Student: The surface this nanobody covers is mostly a face of β-sheet, with neighbouring loops, on the iron donor protein CyaY from Pseudomonadota.

The target sequence is MSDSAFESLADSLLAALEEGIGAHADAELQGGILTVDGHDGTWVVNKHAPTRQIWLSSPQSGARHYAFDAASSQWKDTRGGPDLLAHLSAELGVSLEWRPS

The starting binder is QVQLVESGGGMVQPGGSLRLSCAASGFNVEDRMMSWVRRAPGKGPEWVSTIMDDRAPPNYADSVKGRFTISRDNAKNTLYLQMNSLKPEDTALYYCAADDSYKGLIHWGQGTQVTVSS

This is the structural model for those sequences.
């Protein structure tokens, strides 16, 4: 995956997360960093271009890294856990959806 | 070889301050998510704080927010935890952790003991 392809996918993802989460919680996206203020603390979702990953800091589960898998169209956990959308949906108690353009 | 070496722990009275250090080798601290995790006597691990890259805000557990500050010095390849207004509940072995997304594992240091007691 090229740097520009990663940036496009990551920016699309973060925008969709801000919109989907923002209906239920205080979410703010600035400069490729999404912050979500929830009851149990703050989630930080960051695009990390050097590794072509999405980085998550969760107040419940800690640090997670996600890489885009073109075959499944998912941001997969590099440690084998649930994909990014499933993980955030479970922790925030919302139903989040995203697909590549 | 990745190594993490914590230091700066000790005994301190309630209300006191300590600064923990975690010297890293084998990788650059700016290139990975870095965390502090603590283990109090008789308890499992408790996440304390995470720093991502320089663009993202650091994150803190509610129990330490406003009292602890995570930071790093990229030139010294060192992670810090400034702990202010310490409480007996902060007594724990504090570990530095670095996520290795390529290997799908976490590197841990040996830990440094913090004891808050009058």
């Amino acid at each position: 995956m090229s740097d520009s392809a990663f940036e496009s996918l990551a920016d699309s993802l973060l925008a969709a997360l801000e919109e989907g989460i923002g209906a239920h919680a205080d979410a703010e996206l600035q400069g490729g960093i999404l912050t979500v203020d929830g009851h149990d603390g703050t989630w930080v979702v960051n695009k990390h271009a050097p590794t072509r990953q999405i980085w998550l800091s969760s107040p419940q589960s800690g640090a997670r890294h996600y890489a885009f898998d073109a075959a499944s169209s998912q941001w997969k956990d590099t440690r084998g856990g649930p994909d990014l959308l499933a993980h955030l949906s479970a922790e925030l108690g919302v139903s989040l959806e995203w697909r590549p353009s | 070889q990745v190594q993490l070496v914590e230091s700066g722990g000790g005994m301190v009275q309630p209300g006191g301050s300590l600064r923990l250090s975690c010297a890293a080798s084998g990788f650059n601290v700016e290139d990975r998510m870095m965390s502090w995790v603590r283990r109090a006597p008789g308890k499992g691990p408790e996440w304390v704080s995470t720093i991502m890259d320089d663009r993202a805000p650091p994150n803190y557990a509610d129990s330490v927010k406003g009292r602890f500050t995570i930071s790093r010095d990229n030139a010294k390849n060192t992670l810090y935890l400034q702990m202010n207004s310490l409480k007996p509940e902060d007594t724990a072995l504090y570990y530095c952790a670095a996520d290795d997304s390529y290997k799908g594992l976490i590197h841990w240091g040996q830990g440094t003991q913090v004891t808050v007691s009058s």

How should I read the outcomes?

Tutor: Every structure and outcome reflects a computed view of the interface, with nothing measured in a lab. Each step is made on, and compared with, the best design so far, called the reference. Numbering runs sequentially along each chain and follows no antibody scheme.

Student: The first mutation is R55G in CDR2. The arginine hydrogen-bonds to target N46 and the backbone of G31 and K47. Is predicted binding up, down or flat?

Tutor: Far down. The variant has no reliable placement on the target. Glycine gives up the side chain and adds flexibility, either of which could unsettle the loop.

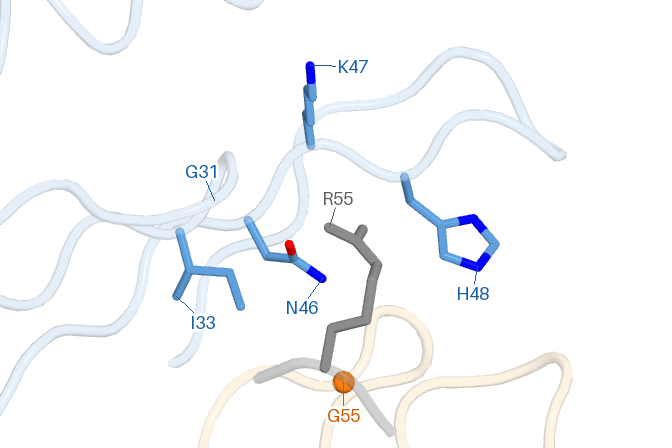
R55G overlaid on the reference pose, with the old side chain gray, the new residue orange, and target G31, N46 and K47 blue. Dashes in these pictures mark polar contacts in a single prediction; some don't hold up in repeat predictions, and the text doesn't count them.

Student: Binder D53, also in CDR2, hydrogen-bonds to target N46 and rests against H48. Is the binder predicted to be worse after D53S?

Tutor: Yes, worse, and its position is uncertain. Serine can still form hydrogen bonds, but may lack the reach or charge that suits this spot.

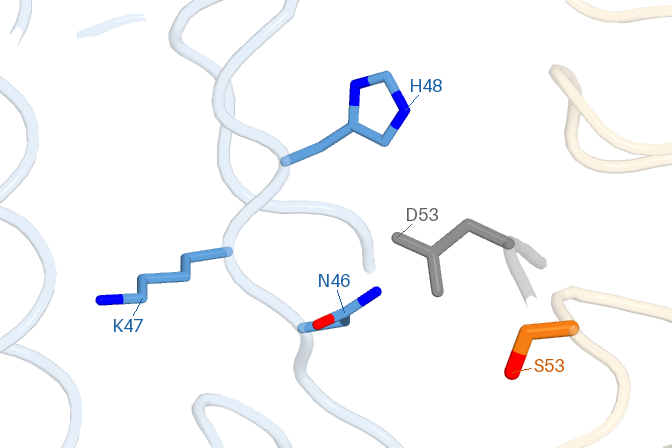
D53S beside target N46, K47 and H48.

Student: Binder N59 hydrogen-bonds to target S57 and to the backbone of T42 and S57. Would N59P be expected to bind better or worse than the reference?

Tutor: Far worse, with no dependable pose. Proline cannot donate hydrogen bonds and constrains the backbone, so it probably breaks this link between CDR2 and the sheet.

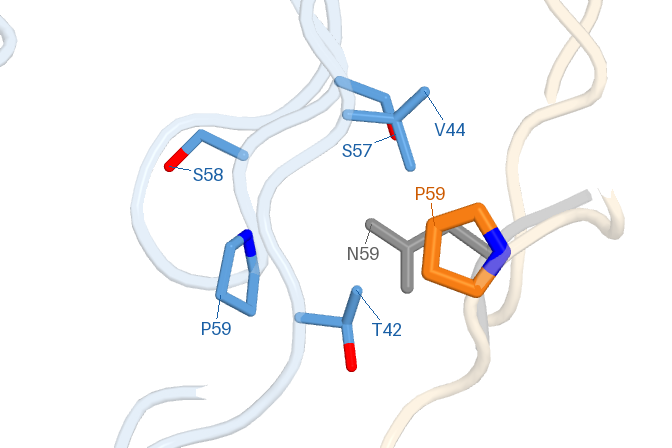
N59P overlaid on the reference pose, near target T42, V44 and S57.

Student: In CDR3, S101 hydrogen-bonds to target Q53 and touches H65 and T78. Is S101A a predicted upgrade or downgrade?

Tutor: A downgrade. The new contacts are unresolved, but alanine lacks only the hydroxyl, suggesting that this small polar group is useful near target Q53.

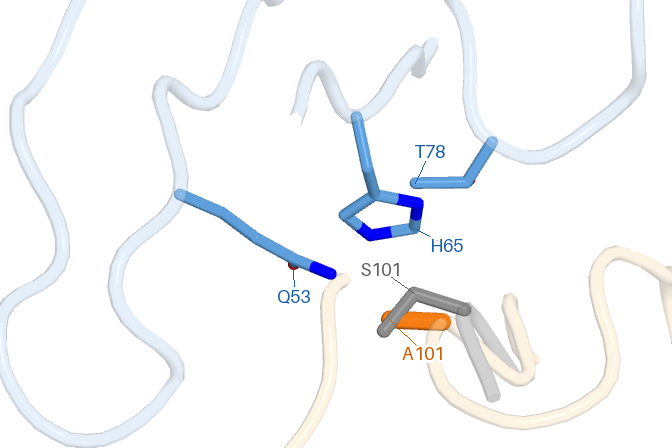
S101A with target Q53, H65 and T78.

Student: D99 in CDR3 lies against target H65 and forms a salt bridge with R79. With D99M, does the modelled binder hold on any differently?

Tutor: Yes, it loses hold, and no clear pose emerges. Neutral methionine cannot pair with the arginine's charge, which is a likely cost.

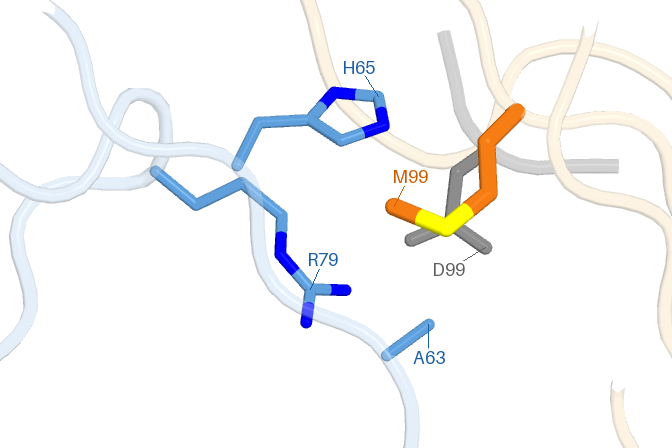
D99M with target A63, H65 and R79.

Student: M52 in CDR2 sits on target V44, N46, W55, L56 and S57. Does M52S send predicted binding up, down or nowhere?

Tutor: Sharply down, leaving the placement in doubt. A small polar serine probably cannot cover the largely hydrophobic patch that methionine spans.

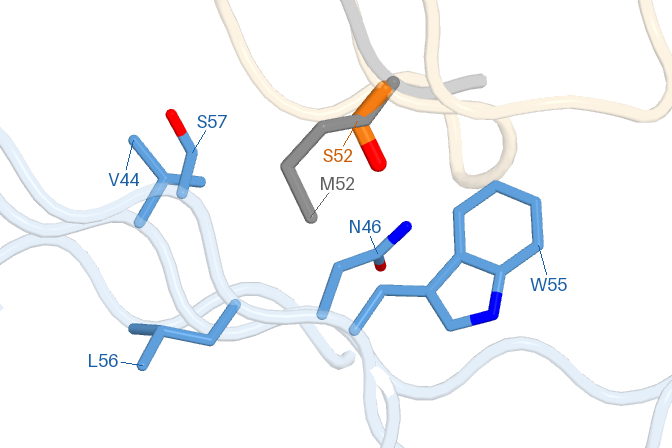
M52S overlaid on the reference pose, by target V44, W55 and S57.

Student: The next step combines D53W and S101A. The aspartate contacts target N46 and H48, and the serine contacts Q53, H65 and T78. Is predicted binding worse?

Tutor: Yes, it is worse, with no trustworthy contacts to inspect. S101A already loses on its own, so we can say only that tryptophan does not rescue it.

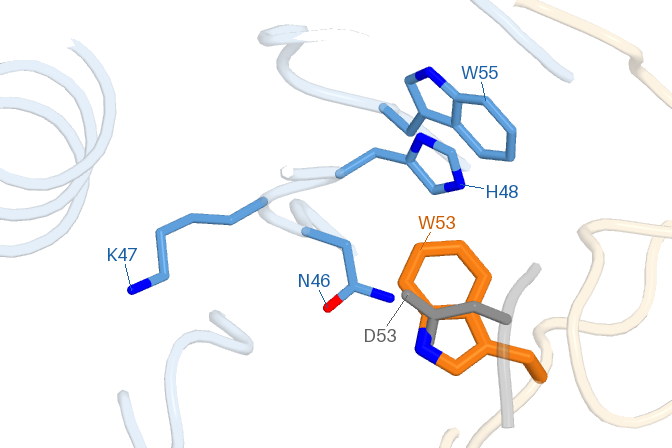
D53W with target N46, H48 and W55.

Student: Now M33F comes with D99Y. M33 in CDR1 touches target W55, S57, A63 and H65, while D99 meets H65 and R79. Is the prediction better or worse than the reference?

Tutor: Much worse, and the binder finds no convincing position. Two aromatic rings may crowd the area around target H65, and tyrosine cannot keep the salt bridge. Their shares of the loss cannot be separated.

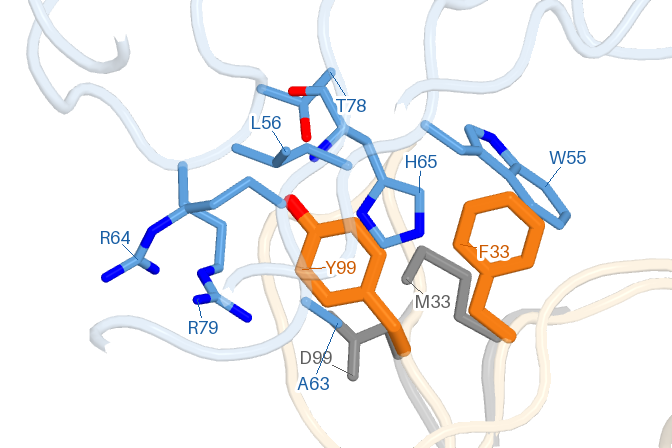
M33F and D99Y overlaid on the reference pose, near target W55, H65 and R79.

Student: G104 in CDR3 only grazes target T78 and R79. Does G104N come out as an upgrade or a downgrade?

Tutor: A predicted downgrade, without a settled pose. Such faint contacts explain little, though the loop may need a backbone shape that glycine adopts easily.

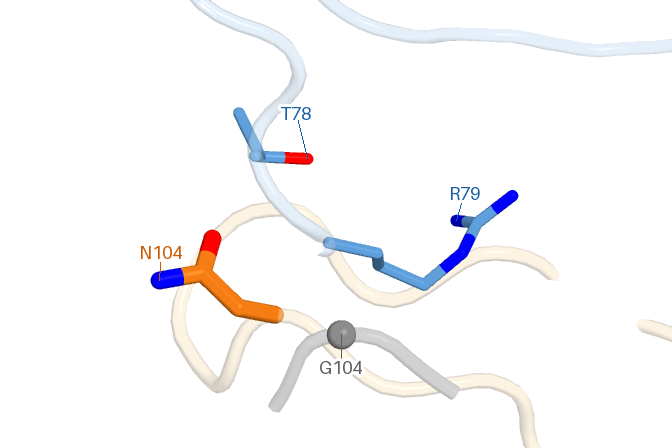
G104N near target T78 and R79.

Student: M33V changes the binder methionine lying on target W55, S57, A63 and H65. Does the computed hold change?

Tutor: Yes, it weakens, and the binding arrangement is unclear. Short, branched valine probably cannot reach across these residues as methionine does. The starting design remains the reference.

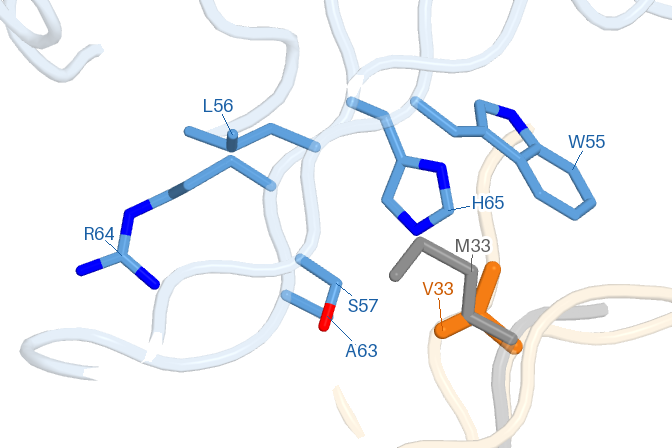
M33V with target W55, S57, A63 and H65.

Student: R32 in CDR1 just brushes target W55. Is predicted binding up, down or flat with R32E?

Tutor: Up, so R32E joins the reference. The glutamate only skims target W55 and H65. Binder M33 trades target S57 for R64, and binder S101 now bonds to target Q53 through backbone. Reversing the charge may suit a region containing target R64 and R79, although no new salt bridge appears.

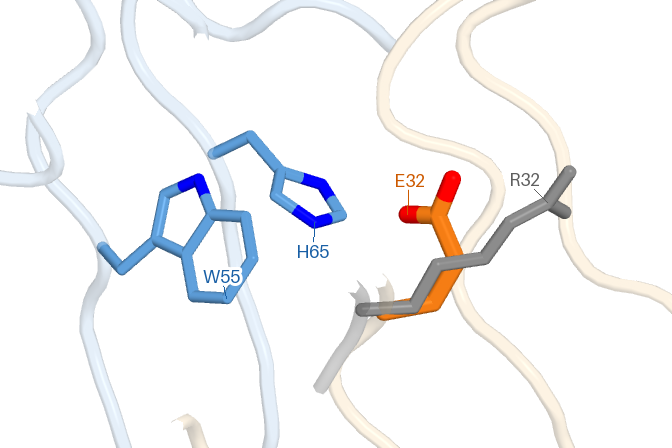
R32E near target W55 and H65.

Student: Binder D99 now has a backbone hydrogen bond to target H65, besides its packing there and its salt bridge to R79. Is D99W expected to make a worse binder?

Tutor: Yes, a worse one. Tryptophan lies against target A63, H65 and R79, but both polar links disappear, and binder M52 loses target L56. As with the other replacements here, bulk seems a poor substitute for charge.

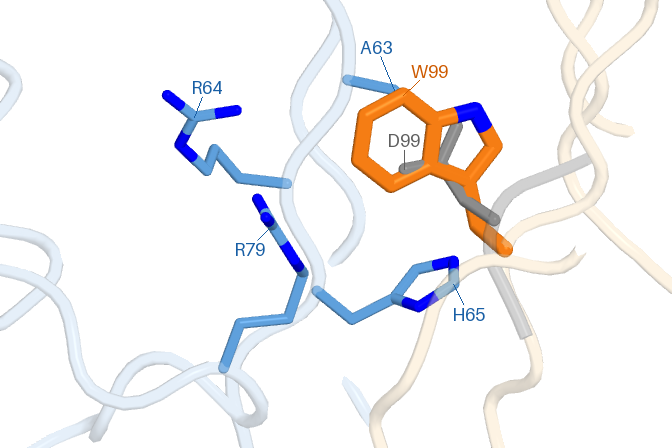
D99W with target A63, H65 and R79.

Student: This step pairs N28T with I106Q. Binder N28 has no lasting target contact, and I106 in CDR3 leans on target R79. Is modelled binding better or worse?

Tutor: Better than the reference, and both mutations carry forward. Q106 keeps the packing on target R79 and adds a hydrogen bond to it, while binder N59 gains packing on target T42. T28 still makes no regular contact. The glutamine's bond is a plausible cause, but neither mutation is tested alone.

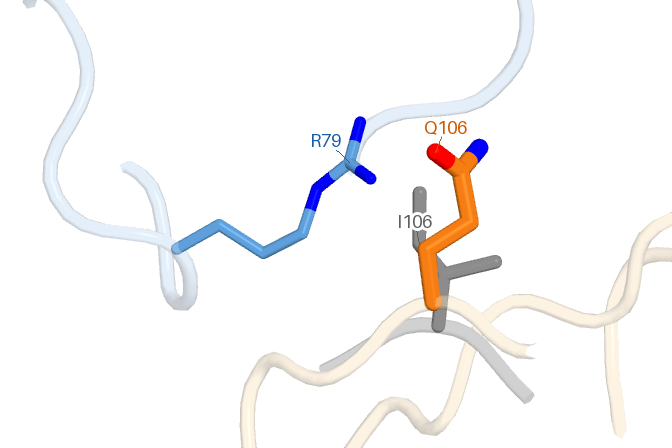
I106Q beside target R79.

Student: Binder M52 covers target V44, N46, W55, L56 and S57. For predicted binding, is M52F an upgrade or a downgrade?

Tutor: An upgrade, and it becomes the reference. Phenylalanine rests on target V44, W55 and S57. Binder D53 moves its hydrogen bond from target N46 to H48 and picks up W55. Binder R55 gains target P50 but loses its bond to the K47 backbone, and binder M33 loses target R64. Given the serine result, this patch seems to favor a large hydrophobic group, and a rigid ring may fit especially well.

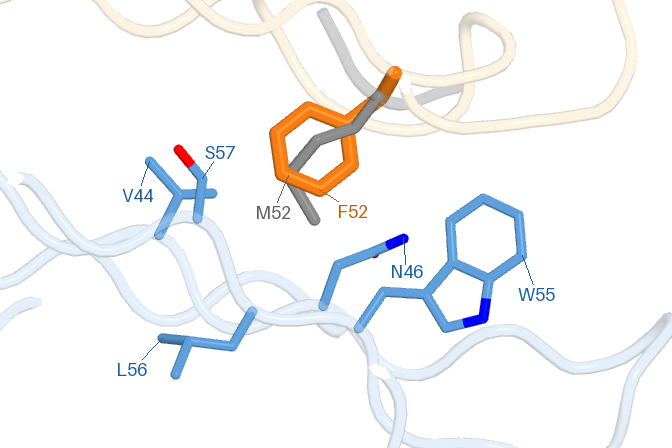
M52F with target V44, W55 and S57.

Student: Binder Q106 touches and hydrogen-bonds to target R79. If we swap in Q106E, is the hold expected to differ?

Tutor: Yes, it is predicted to be far weaker, even though glutamate keeps the packing and forms a salt bridge with R79. Elsewhere, binder R55, D99 and S101 lose packing on target P50, A63 and W55 respectively. Since D99 already pairs with that arginine, a second acid may repel it and shift the loop.

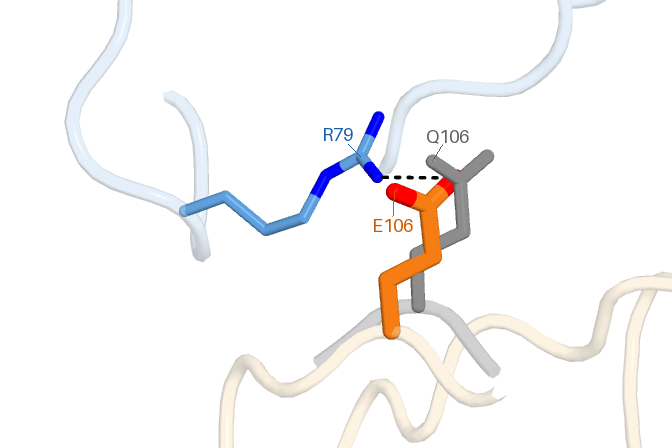
Q106E beside target R79.

Student: Y102 in CDR3 makes no consistent contact with the target. Up, down or flat for Y102R?

Tutor: Predicted binding goes up, and the mutation is kept. Arginine makes no consistent contact either, so the contacts do not explain the gain.

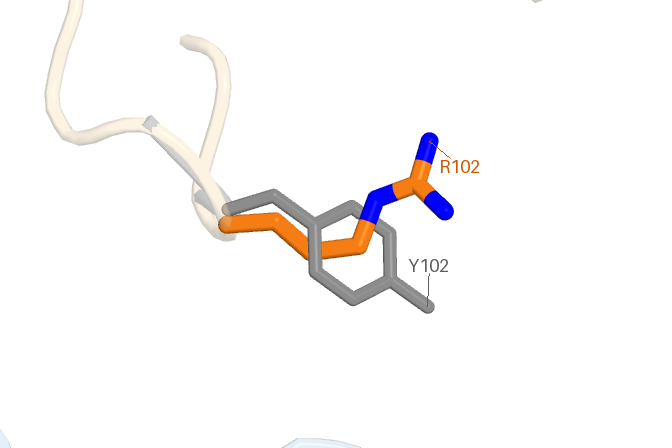
Y102R, with no target residue near enough to draw.

Student: P57 in CDR2 now rests on target I33. Is the binder predicted to be worse after P57L?

Tutor: Yes, far worse. Leucine has no stable contact with the target. Binder R55 and A56 lose packing on target P50 and N46 respectively, although binder W47 gains target G62. Proline's rigidity probably holds this loop in a useful shape.

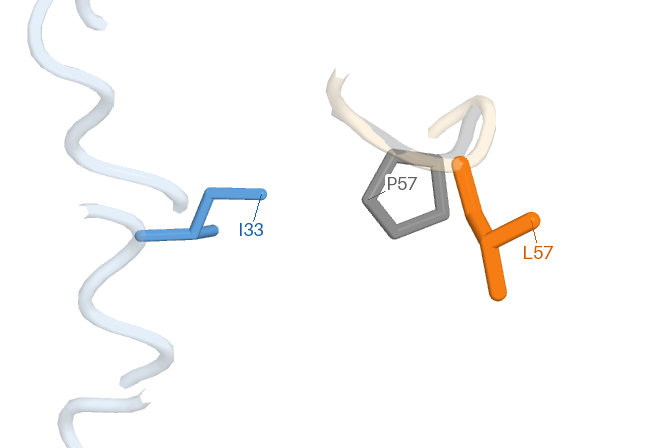
P57L near target I33.

Student: What about P57L together with L105K? The proline touches target I33, and L105 in CDR3 scarcely reaches target R79. Better or worse than the reference?

Tutor: Far worse in the prediction. L57 again lacks a stable contact, and K105 only grazes target R79. Binder F52 gains packing on target N46 and binder D54 hydrogen-bonds to it, but the same R55 and A56 contacts vanish. P57L alone could account for the loss, and neither mutation is kept.

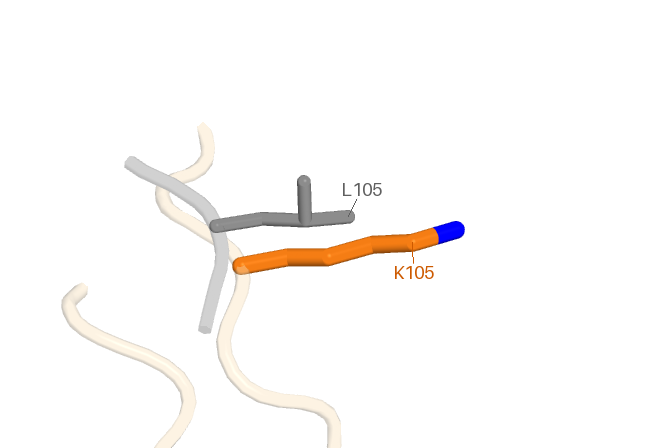
L105K, with no target residue near enough to draw.

Student: Which design is best overall?

Tutor: The one carrying N28T, R32E, M52F, Y102R and I106Q. It is predicted to bind far better than the start, and its interface is modelled with confidence.

Its sequence is QVQLVESGGGMVQPGGSLRLSCAASGFTVEDEMMSWVRRAPGKGPEWVSTIFDDRAPPNYADSVKGRFTISRDNAKNTLYLQMNSLKPEDTALYYCAADDSRKGLQHWGQGTQVTVSS

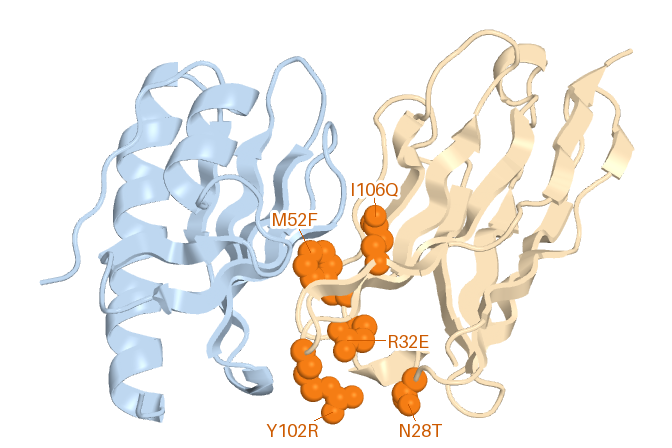
The whole final complex, with the target pale blue, the binder pale orange and the side chains changed from the start as orange spheres.

Student: So what does this target want from a binder?

Tutor: The predictions favor hydrophobic cover around target W55, with phenylalanine at binder position 52 reaching V44 and S57, and a long, flexible methionine at 33 reaching A63 and H65.

Around that core, they favor polar side chains. Binder D53 bonds to target H48, binder N59 to target T42 and S57, and the small binder S101 sits by target Q53. Binder R55 lies along target H48 and P50. Target R79 is best served by one acid, binder D99, with a neutral hydrogen-bonding partner at 106, though that glutamine arrives together with T28. Glutamate at binder 32 and arginine at 102 are also favored, despite little or no direct contact.

The predictions argue against shrinking binder 33, 52, 53 or 55, putting proline at 59, removing the hydroxyl at 101, trading the charge at 99 for bulk, or adding a second acid at 106. They also favor keeping binder P57 and G104, which probably shape the loops that present these side chains.